Interviewer: How does a nanobody hold a mostly helical surface where oily methionine and phenylalanine side chains lie among glutamates and exposed backbone? That is the problem posed by this site on a HigA family addiction module antidote protein from Photobacterium.

The target is: MKNKPVAVGIILKEEFLEPMGITIVMLSEAMGVHRNTVSAIVNGKNINVTQAVLLASALGTSSEFWLNLQHNVDLWNARKMFEEVSKNIQAFDVNSLISNGYQ

The starting nanobody is: QWQLVESGGGLVQAGGSLRLSCTASGFILSKRATAWYRQTAGNEREWVAFIETGGRTSYAKSVKGRFTISRDNAKNTVYLQMNSLKPEDTAVYYCATVRVYEEEFRAEVYWGQGTPVTVSS

Co-folded model of the target and the binder:
């Protein structure tokens, strides 16, 4: 079925920012980052470890909350990329590489 | 058995001051973001001020420079110091925090009962 994981920015916006009335500017000030950083996250950019820690600190979650959410997104994207990359990759013959390649 | 209890509301003349308190029980308030909201009759709650776990603060434009949010961790309490009050500040004031459901990747805004503030002209 269509199990695309929820983007970090969607959870941030819908579960935290909108219900609490927190703007992008407010969150960026709480995190100590430029507003562009928060805007990018809200608009779907992947987060890194530093951003996960800053979100957790500002909003009172664990860092794992954000990292696990991003990890689900990364797994989905990796699966989709593997499907496309696999169409164009010739399989290696491991036996040929191991047994007969060296002199 | 999370509880948030607001107090300190009342009647005050324009230009006056009030200090609201929000005391938590059943959880540690300083480990969560806390906000003050206010609501007038017939309208939705409006955000007023925010304090994050590290102590940084933010304010709605309408109250910036007049209101100060602060926290006393020993008392498990967040305050809203309201100075230079205007009739437009008349509302029921609520504190709120976030309860996080980690395994479900969701959160819930947890509200106090509210404390009424009336600013007479």

Designer: All structures and binding changes here are computed, not measured. Numbering runs sequentially along each chain, without an antibody scheme. Substitutions are always in the binder, and each variant is compared with the baseline, the best design so far.

Interviewer: In CDR3, Phe105 rests against target Asn68 and Leu69. Would an F105L variant lose grip?

Designer: No, its predicted grip tightens, and it becomes the baseline. Leucine keeps only the Asn68 contact, and the binder loses hydrogen bonds to target Glu15 and the Ser62 backbone, so the contacts don't explain the gain.

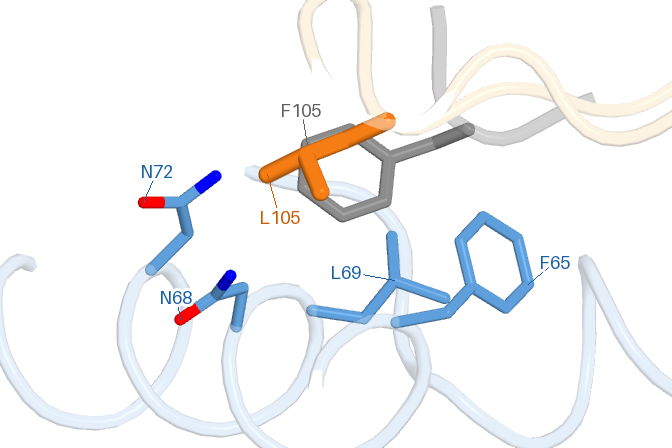
F105L is shown near target Phe65, Asn68 and Leu69, with the old side chain gray, the new one orange and target residues blue. These views use one predicted model apiece and draw its polar contacts as dashes; the text counts only contacts that most of the models share.

Interviewer: Ser58 in CDR2 touches target Met26, and Val98 in CDR3 meets target Phe16 and Met20. Would S58V with V98N outcompete the baseline?

Designer: No, it is predicted to lose. Val58 adds target Glu29, while Asn98 keeps both neighbours and hydrogen-bonds to the target's Leu59 backbone. Burying a polar amide may carry a cost, but these added contacts leave the decline unexplained.

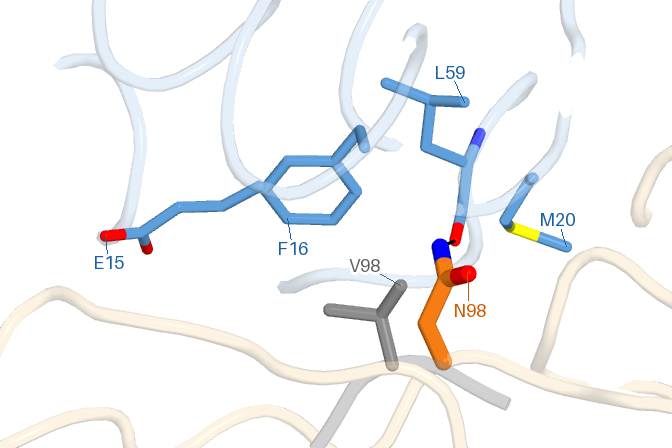
V98N is shown with target Phe16, Met20 and Leu59.

Interviewer: Thr34 in CDR1 grazes target Met20, and Arg106 in CDR3 grazes target Phe65. Are T34S and R106Y bad news for binding?

Designer: Yes, very bad news in the prediction, which finds no reliable placement for the binder. Such faint contacts don't account for that. Either residue might support the binder's own loop shape.

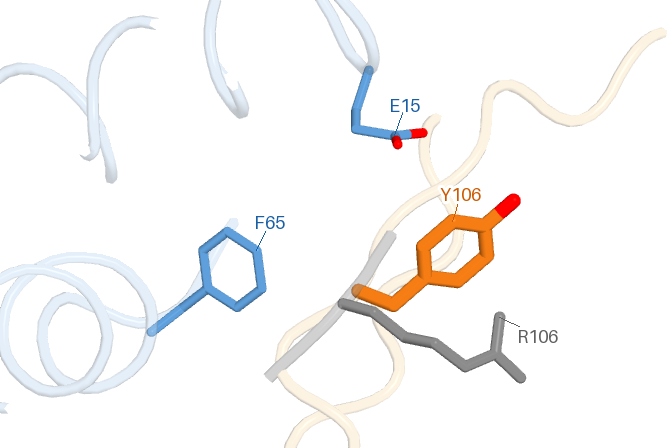
R106Y is shown with target Glu15 and Phe65.

Interviewer: Val98 meets target Phe16 and Met20, while nearby Val100 meets target Phe16, Thr61 and Phe65. Would V98F with V100H compromise the hold?

Designer: Yes, the modelled hold weakens. Phe98 reaches further, to target Ile22 and Leu59, but His100 loses Phe16. Two rings may fit less comfortably here than two compact valines, though either could be responsible.

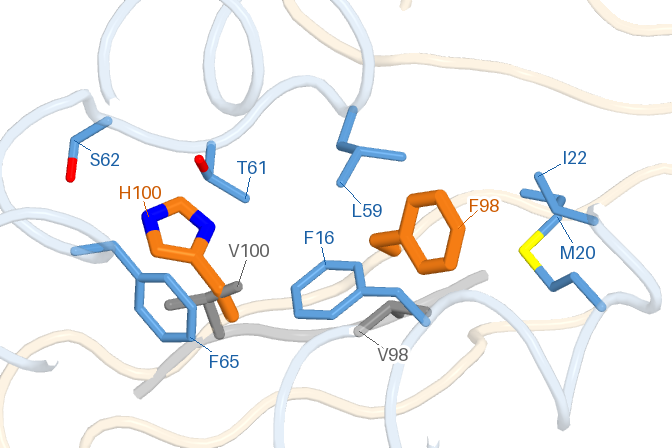
V98F and V100H are shown with target Phe16, Met20, Ile22, Leu59 and Phe65.

Interviewer: Arg32 skims target Leu59 and Gly60, Thr53 hydrogen-bonds to the target's Ala58 backbone, and Thr97 skims target Met20. Do R32Y, T53W and T97Y, one in each CDR, strengthen the hold?

Designer: No, predicted binding gets weaker. None of the new aromatics finds a lasting partner, the threonine's hydrogen bond disappears, and binder Ser58 and Leu105 lose their contacts. The extra bulk may shift how the binder sits.

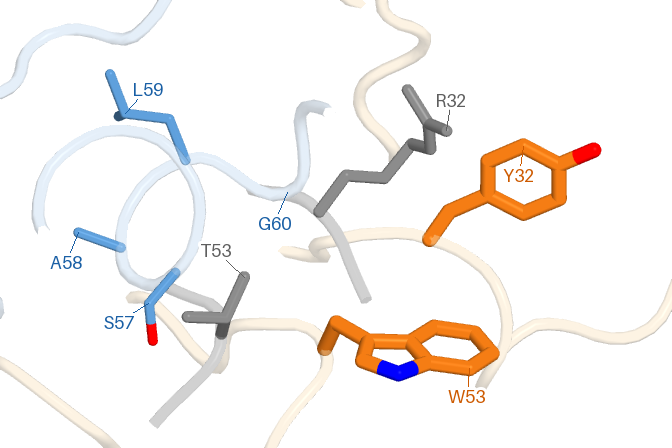
T53W and R32Y are shown with target Ser57, Ala58, Leu59 and Gly60.

Interviewer: Lys31 brushes target Leu59 and Gly60, Phe50 in CDR2 lies against target Ile22 and Met26, and Val100 meets target Phe16, Thr61 and Phe65. Would a variant with K31N, F50V and V100M lose grip?

Designer: Yes, its predicted grip loosens sharply, with no dependable bound arrangement. Shrinking Phe50 could leave a hydrophobic gap, or the longer methionine could crowd its site, but their effects can't be separated.

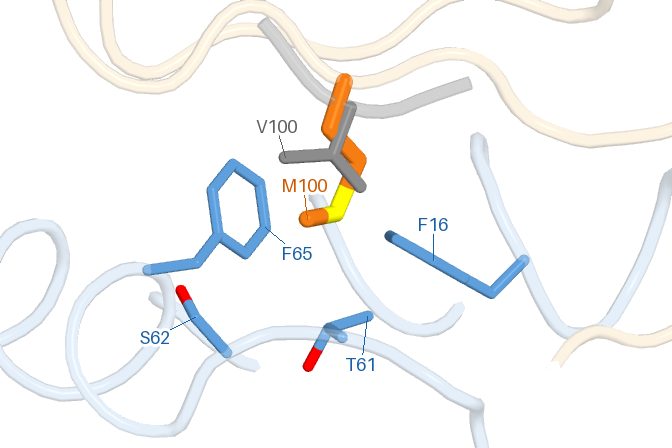
V100M is shown with target Phe16, Thr61 and Phe65.

Interviewer: The baseline still carries only F105L. Its Ser58 touches target Met26, Val98 touches target Phe16 and Met20, and Leu105 touches target Asn68. Would S58V, V98N and L105F together outcompete it?

Designer: Yes, they are predicted to, and this becomes the baseline. Val58 meets target Met26, Glu29 and Ala30, Asn98 bonds to the target's Leu59 backbone, and the restored Phe105 covers target Phe65, Asn68 and Leu69. Binder Glu52 and Thr53 also gain hydrogen bonds to target Ser57.

The same S58V and V98N pair loses with leucine at 105, so phenylalanine makes the difference here, although leucine is favored in the starting design. The two loops may settle onto the target together, making the preferred residue depend on its company.

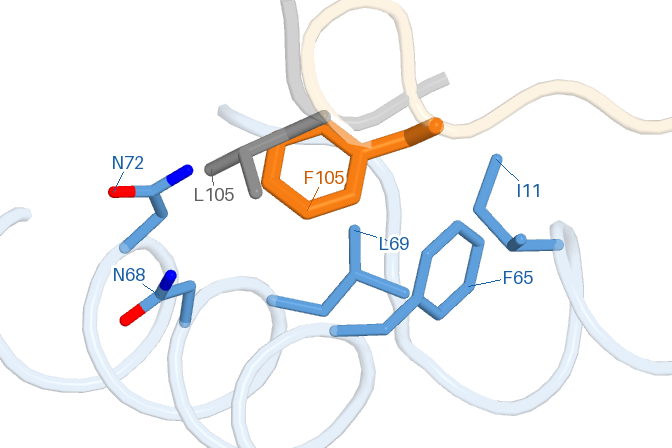
L105F is shown with target Phe65, Asn68 and Leu69.

Interviewer: Val109, late in CDR3, sits against target Pro19 and Met20. Is V109D bad news for binding?

Designer: Yes, predicted binding falls steeply. Aspartate hardly reaches either residue, and binder Asn98 loses its hydrogen bond. A carboxylate is costly to strip of water, and this nonpolar patch probably offers nothing in return.

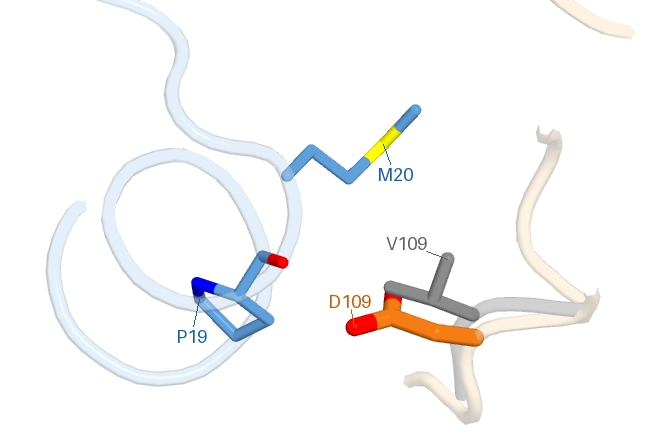
V109D is shown with target Pro19 and Met20.

Interviewer: Glu52 in CDR2 hydrogen-bonds to target Ser57 and touches Ala58, while Val109 has its Pro19 and Met20 contacts. Would E52T with V109L compromise the hold?

Designer: Unlikely; the computed hold tightens, and both join the baseline. Thr52 gives up the hydrogen bond and nestles against target Ala30 and Ala58. Leu109 touches only target Met20, which binder Phe50 now reaches too. A short, uncharged residue plausibly suits the two alanines, and leucine keeps its patch hydrophobic, but neither can take sole credit.

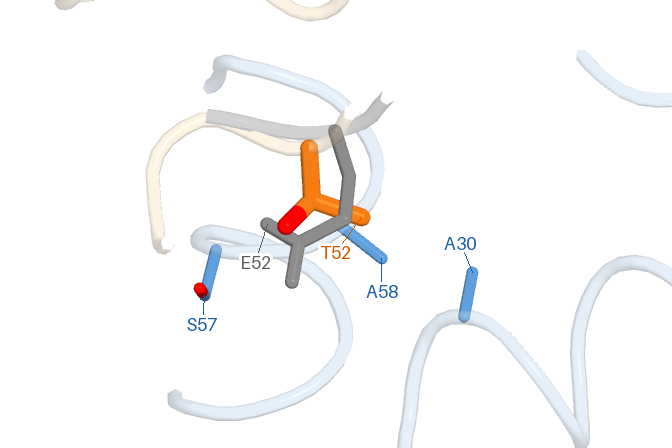
E52T is shown with target Ala30, Ser57 and Ala58.

Interviewer: Arg32 just reaches target Gly60. Asn98 touches target Phe16 and Met20 and bonds to the Leu59 backbone. Do R32Y and N98L strengthen the hold?

Designer: No, binding is predicted to weaken. Tyr32 stays peripheral, while Leu98 touches all three of asparagine's partners but has no side-chain group for the hydrogen bond. That loss is a plausible cause, though the tyrosine may contribute.

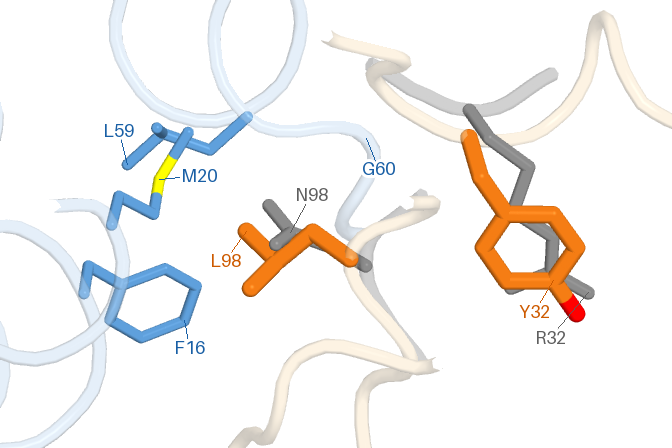
N98L and R32Y are shown with target Phe16, Met20, Leu59 and Gly60.

Interviewer: Thr52 rests on target Ala30 and Ala58, and Asn98 spans target Phe16, Met20 and Leu59. Would a variant with T52S and N98G lose grip?

Designer: Yes, its modelled grip loosens. Ser52 keeps only Ala58, and Gly98 merely grazes Met20. Binder Gly54 gains a backbone hydrogen bond with target Ser57, but that apparently can't repay the missing methyl and amide groups.

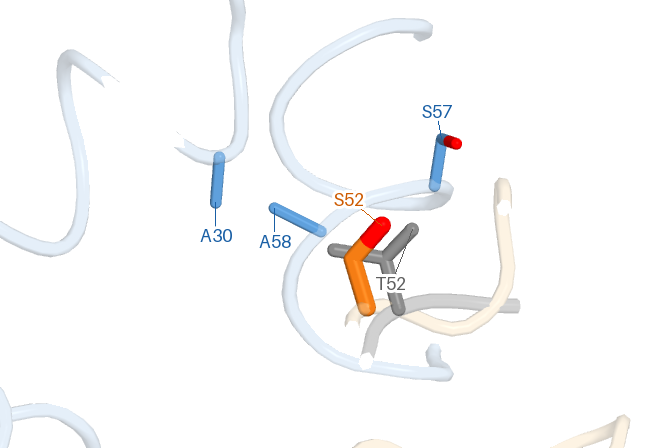
T52S is shown with target Ala30, Ser57 and Ala58.

Interviewer: In CDR2, Arg56 leans on target Ala30, and Val58 covers target Met26, Glu29 and Ala30. Would R56L with V58S outcompete the baseline?

Designer: No, it is expected to lose by a wide margin. Leu56 and Ser58 make only glancing contact with that helix. The pair probably removes useful packing, along with a positive charge near the target's acidic Glu29.

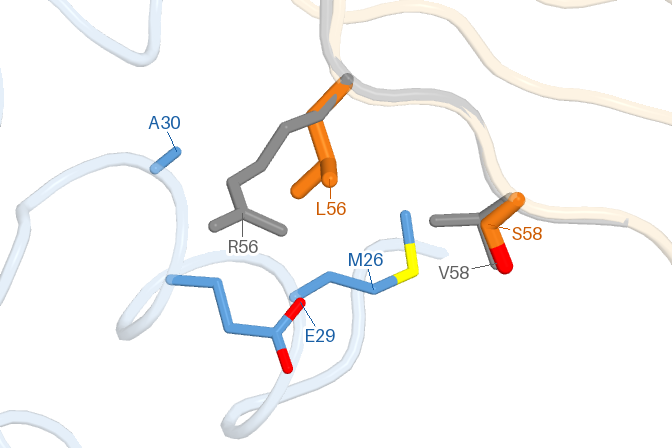
R56L and V58S are shown with target Met26, Glu29 and Ala30, with the old binder laid onto the new pose.

Interviewer: In CDR3, Val100 meets target Thr61 and Phe65, Tyr101 skims that same Phe65, and Arg106 lies against target Glu15. Are V100I, Y101E and R106K bad news for binding?

Designer: Yes, the prediction is far worse and gives no trustworthy complex. Two substitutions look conservative, but that doesn't convict the glutamate. Added charge, extra bulk or the loss of arginine could each unsettle the loop.

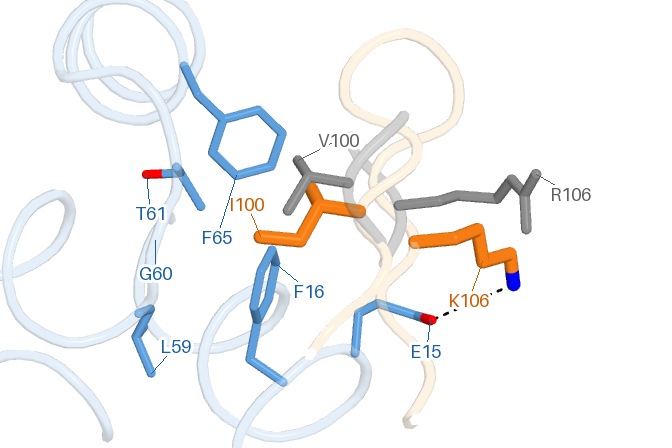
V100I and R106K are shown with target Glu15, Phe16, Thr61 and Phe65.

Interviewer: Gly54 brushes target Ser57. Glu102 hydrogen-bonds to the side chain and backbone of target Ser62 and touches Phe65, while binder Phe105 covers target Phe65, Asn68 and Leu69. Would G54L, E102D and F105E compromise the hold?

Designer: Yes, severely in the prediction, leaving the binder's position uncertain. Aspartate may be too short for those bonds, glutamate may dislike the ring's largely nonpolar seat, and leucine may strain the CDR2 turn.

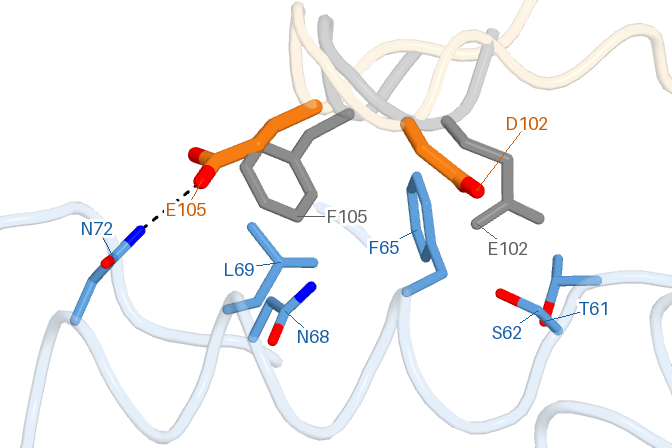
F105E and E102D are shown with target Ser62, Phe65, Asn68 and Leu69.

Interviewer: Val58 sits against target Met26, Glu29 and Ala30. Does V58Y alone strengthen the hold?

Designer: No, predicted binding gets much weaker. Tyrosine hydrogen-bonds to the backbone of target Met26 and Ala30, but binder Ala33, Phe50 and Thr52 lose contact with target Leu59, Ala30 and Ala58, respectively. The large ring seems to win local bonds by propping the neighbouring surface open.

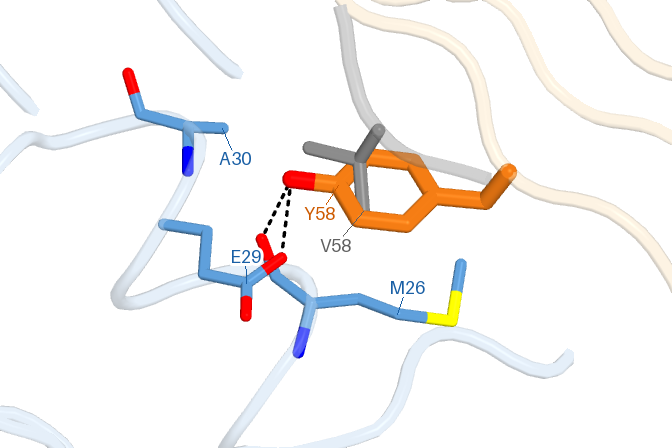
V58Y is shown with target Met26, Glu29 and Ala30.

Interviewer: Arg106 touches target Glu15, while Ala107 bonds to that glutamate through its own backbone and touches target Phe16. Would a variant with R106N and A107Y lose grip?

Designer: Yes, its computed grip loosens greatly. Asn106 has no stable partner, and Tyr107 lies against target Glu15 and Pro19 without the hydrogen bond. Binder Phe105 also loses target Asn68, suggesting that this stretch of CDR3 is displaced.

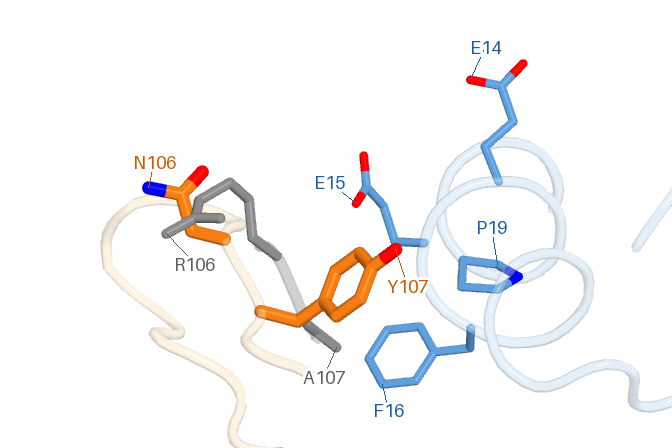
A107Y and R106N are shown with target Glu15, Phe16 and Pro19.

Interviewer: Asn98 bonds to target Leu59, Glu102 bonds to target Ser62, and Phe105 covers target Phe65, Asn68 and Leu69. Would N98V, E102N and F105L outcompete the baseline?

Designer: No, the variant is predicted to lose heavily, with no convincing bound position. Val98 and Leu105 coexist in an earlier baseline, which casts suspicion on E102N, but the surrounding residues differ, so the cause stays open.

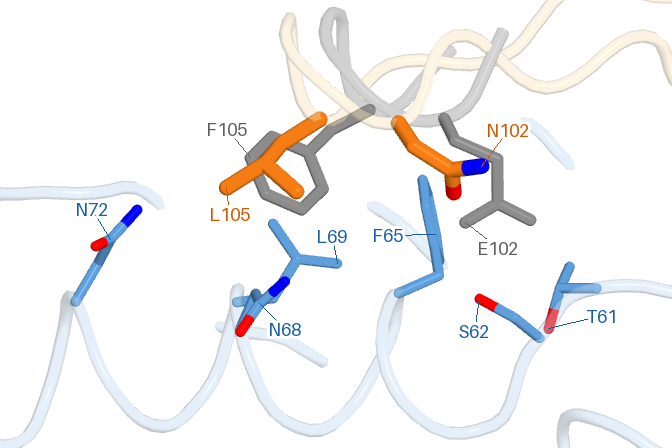
F105L and E102N are shown with target Ser62, Phe65, Asn68 and Leu69.

Interviewer: Which design comes out best overall?

Designer: The one carrying E52T, S58V, V98N and V109L, with the original phenylalanine at 105. Its predicted binding is far better than the starting design's, and its interface is modelled with confidence.

Its sequence is: QWQLVESGGGLVQAGGSLRLSCTASGFILSKRATAWYRQTAGNEREWVAFITTGGRTVYAKSVKGRFTISRDNAKNTVYLQMNSLKPEDTAVYYCATNRVYEEEFRAELYWGQGTPVTVSS

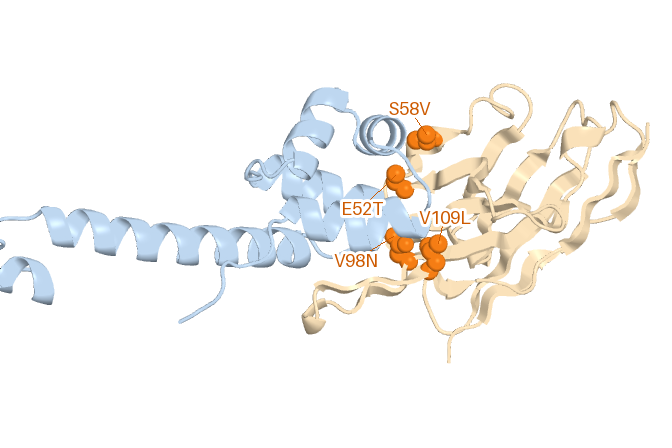
The whole final complex is shown with the target pale blue, the binder pale orange and the side chains that differ from the start as orange spheres.

Interviewer: So what does this target want from a binder?

Designer: The predictions favor hydrophobic cover around target Met20, supplied by binder Tyr37, Phe50 and Leu109. They favor compact side chains at binder positions 52 and 58, where threonine and valine fit against target Ala30, with Arg56 alongside. In that setting, CDR3 does best with Val100 and Phe105 against target Phe65 and a small Ala107 beside target Phe16.

The favored polar contacts mostly reach the target's backbone: binder Tyr37 to Met20, Thr53 to Ser57, Asn98 to Leu59 and Glu102 to Ser62. Their individual worth is uncertain, since none of these residues is changed alone.

The clearest things to avoid are a negative charge at binder position 109 and a ring as large as tyrosine at 58. Combinations that add aromatic bulk to the loops or trim well-seated side chains also fare poorly. Overall, the predictions favor residues that let CDR2 and CDR3 sit closely at the same time, even over ones that make extra hydrogen bonds of their own.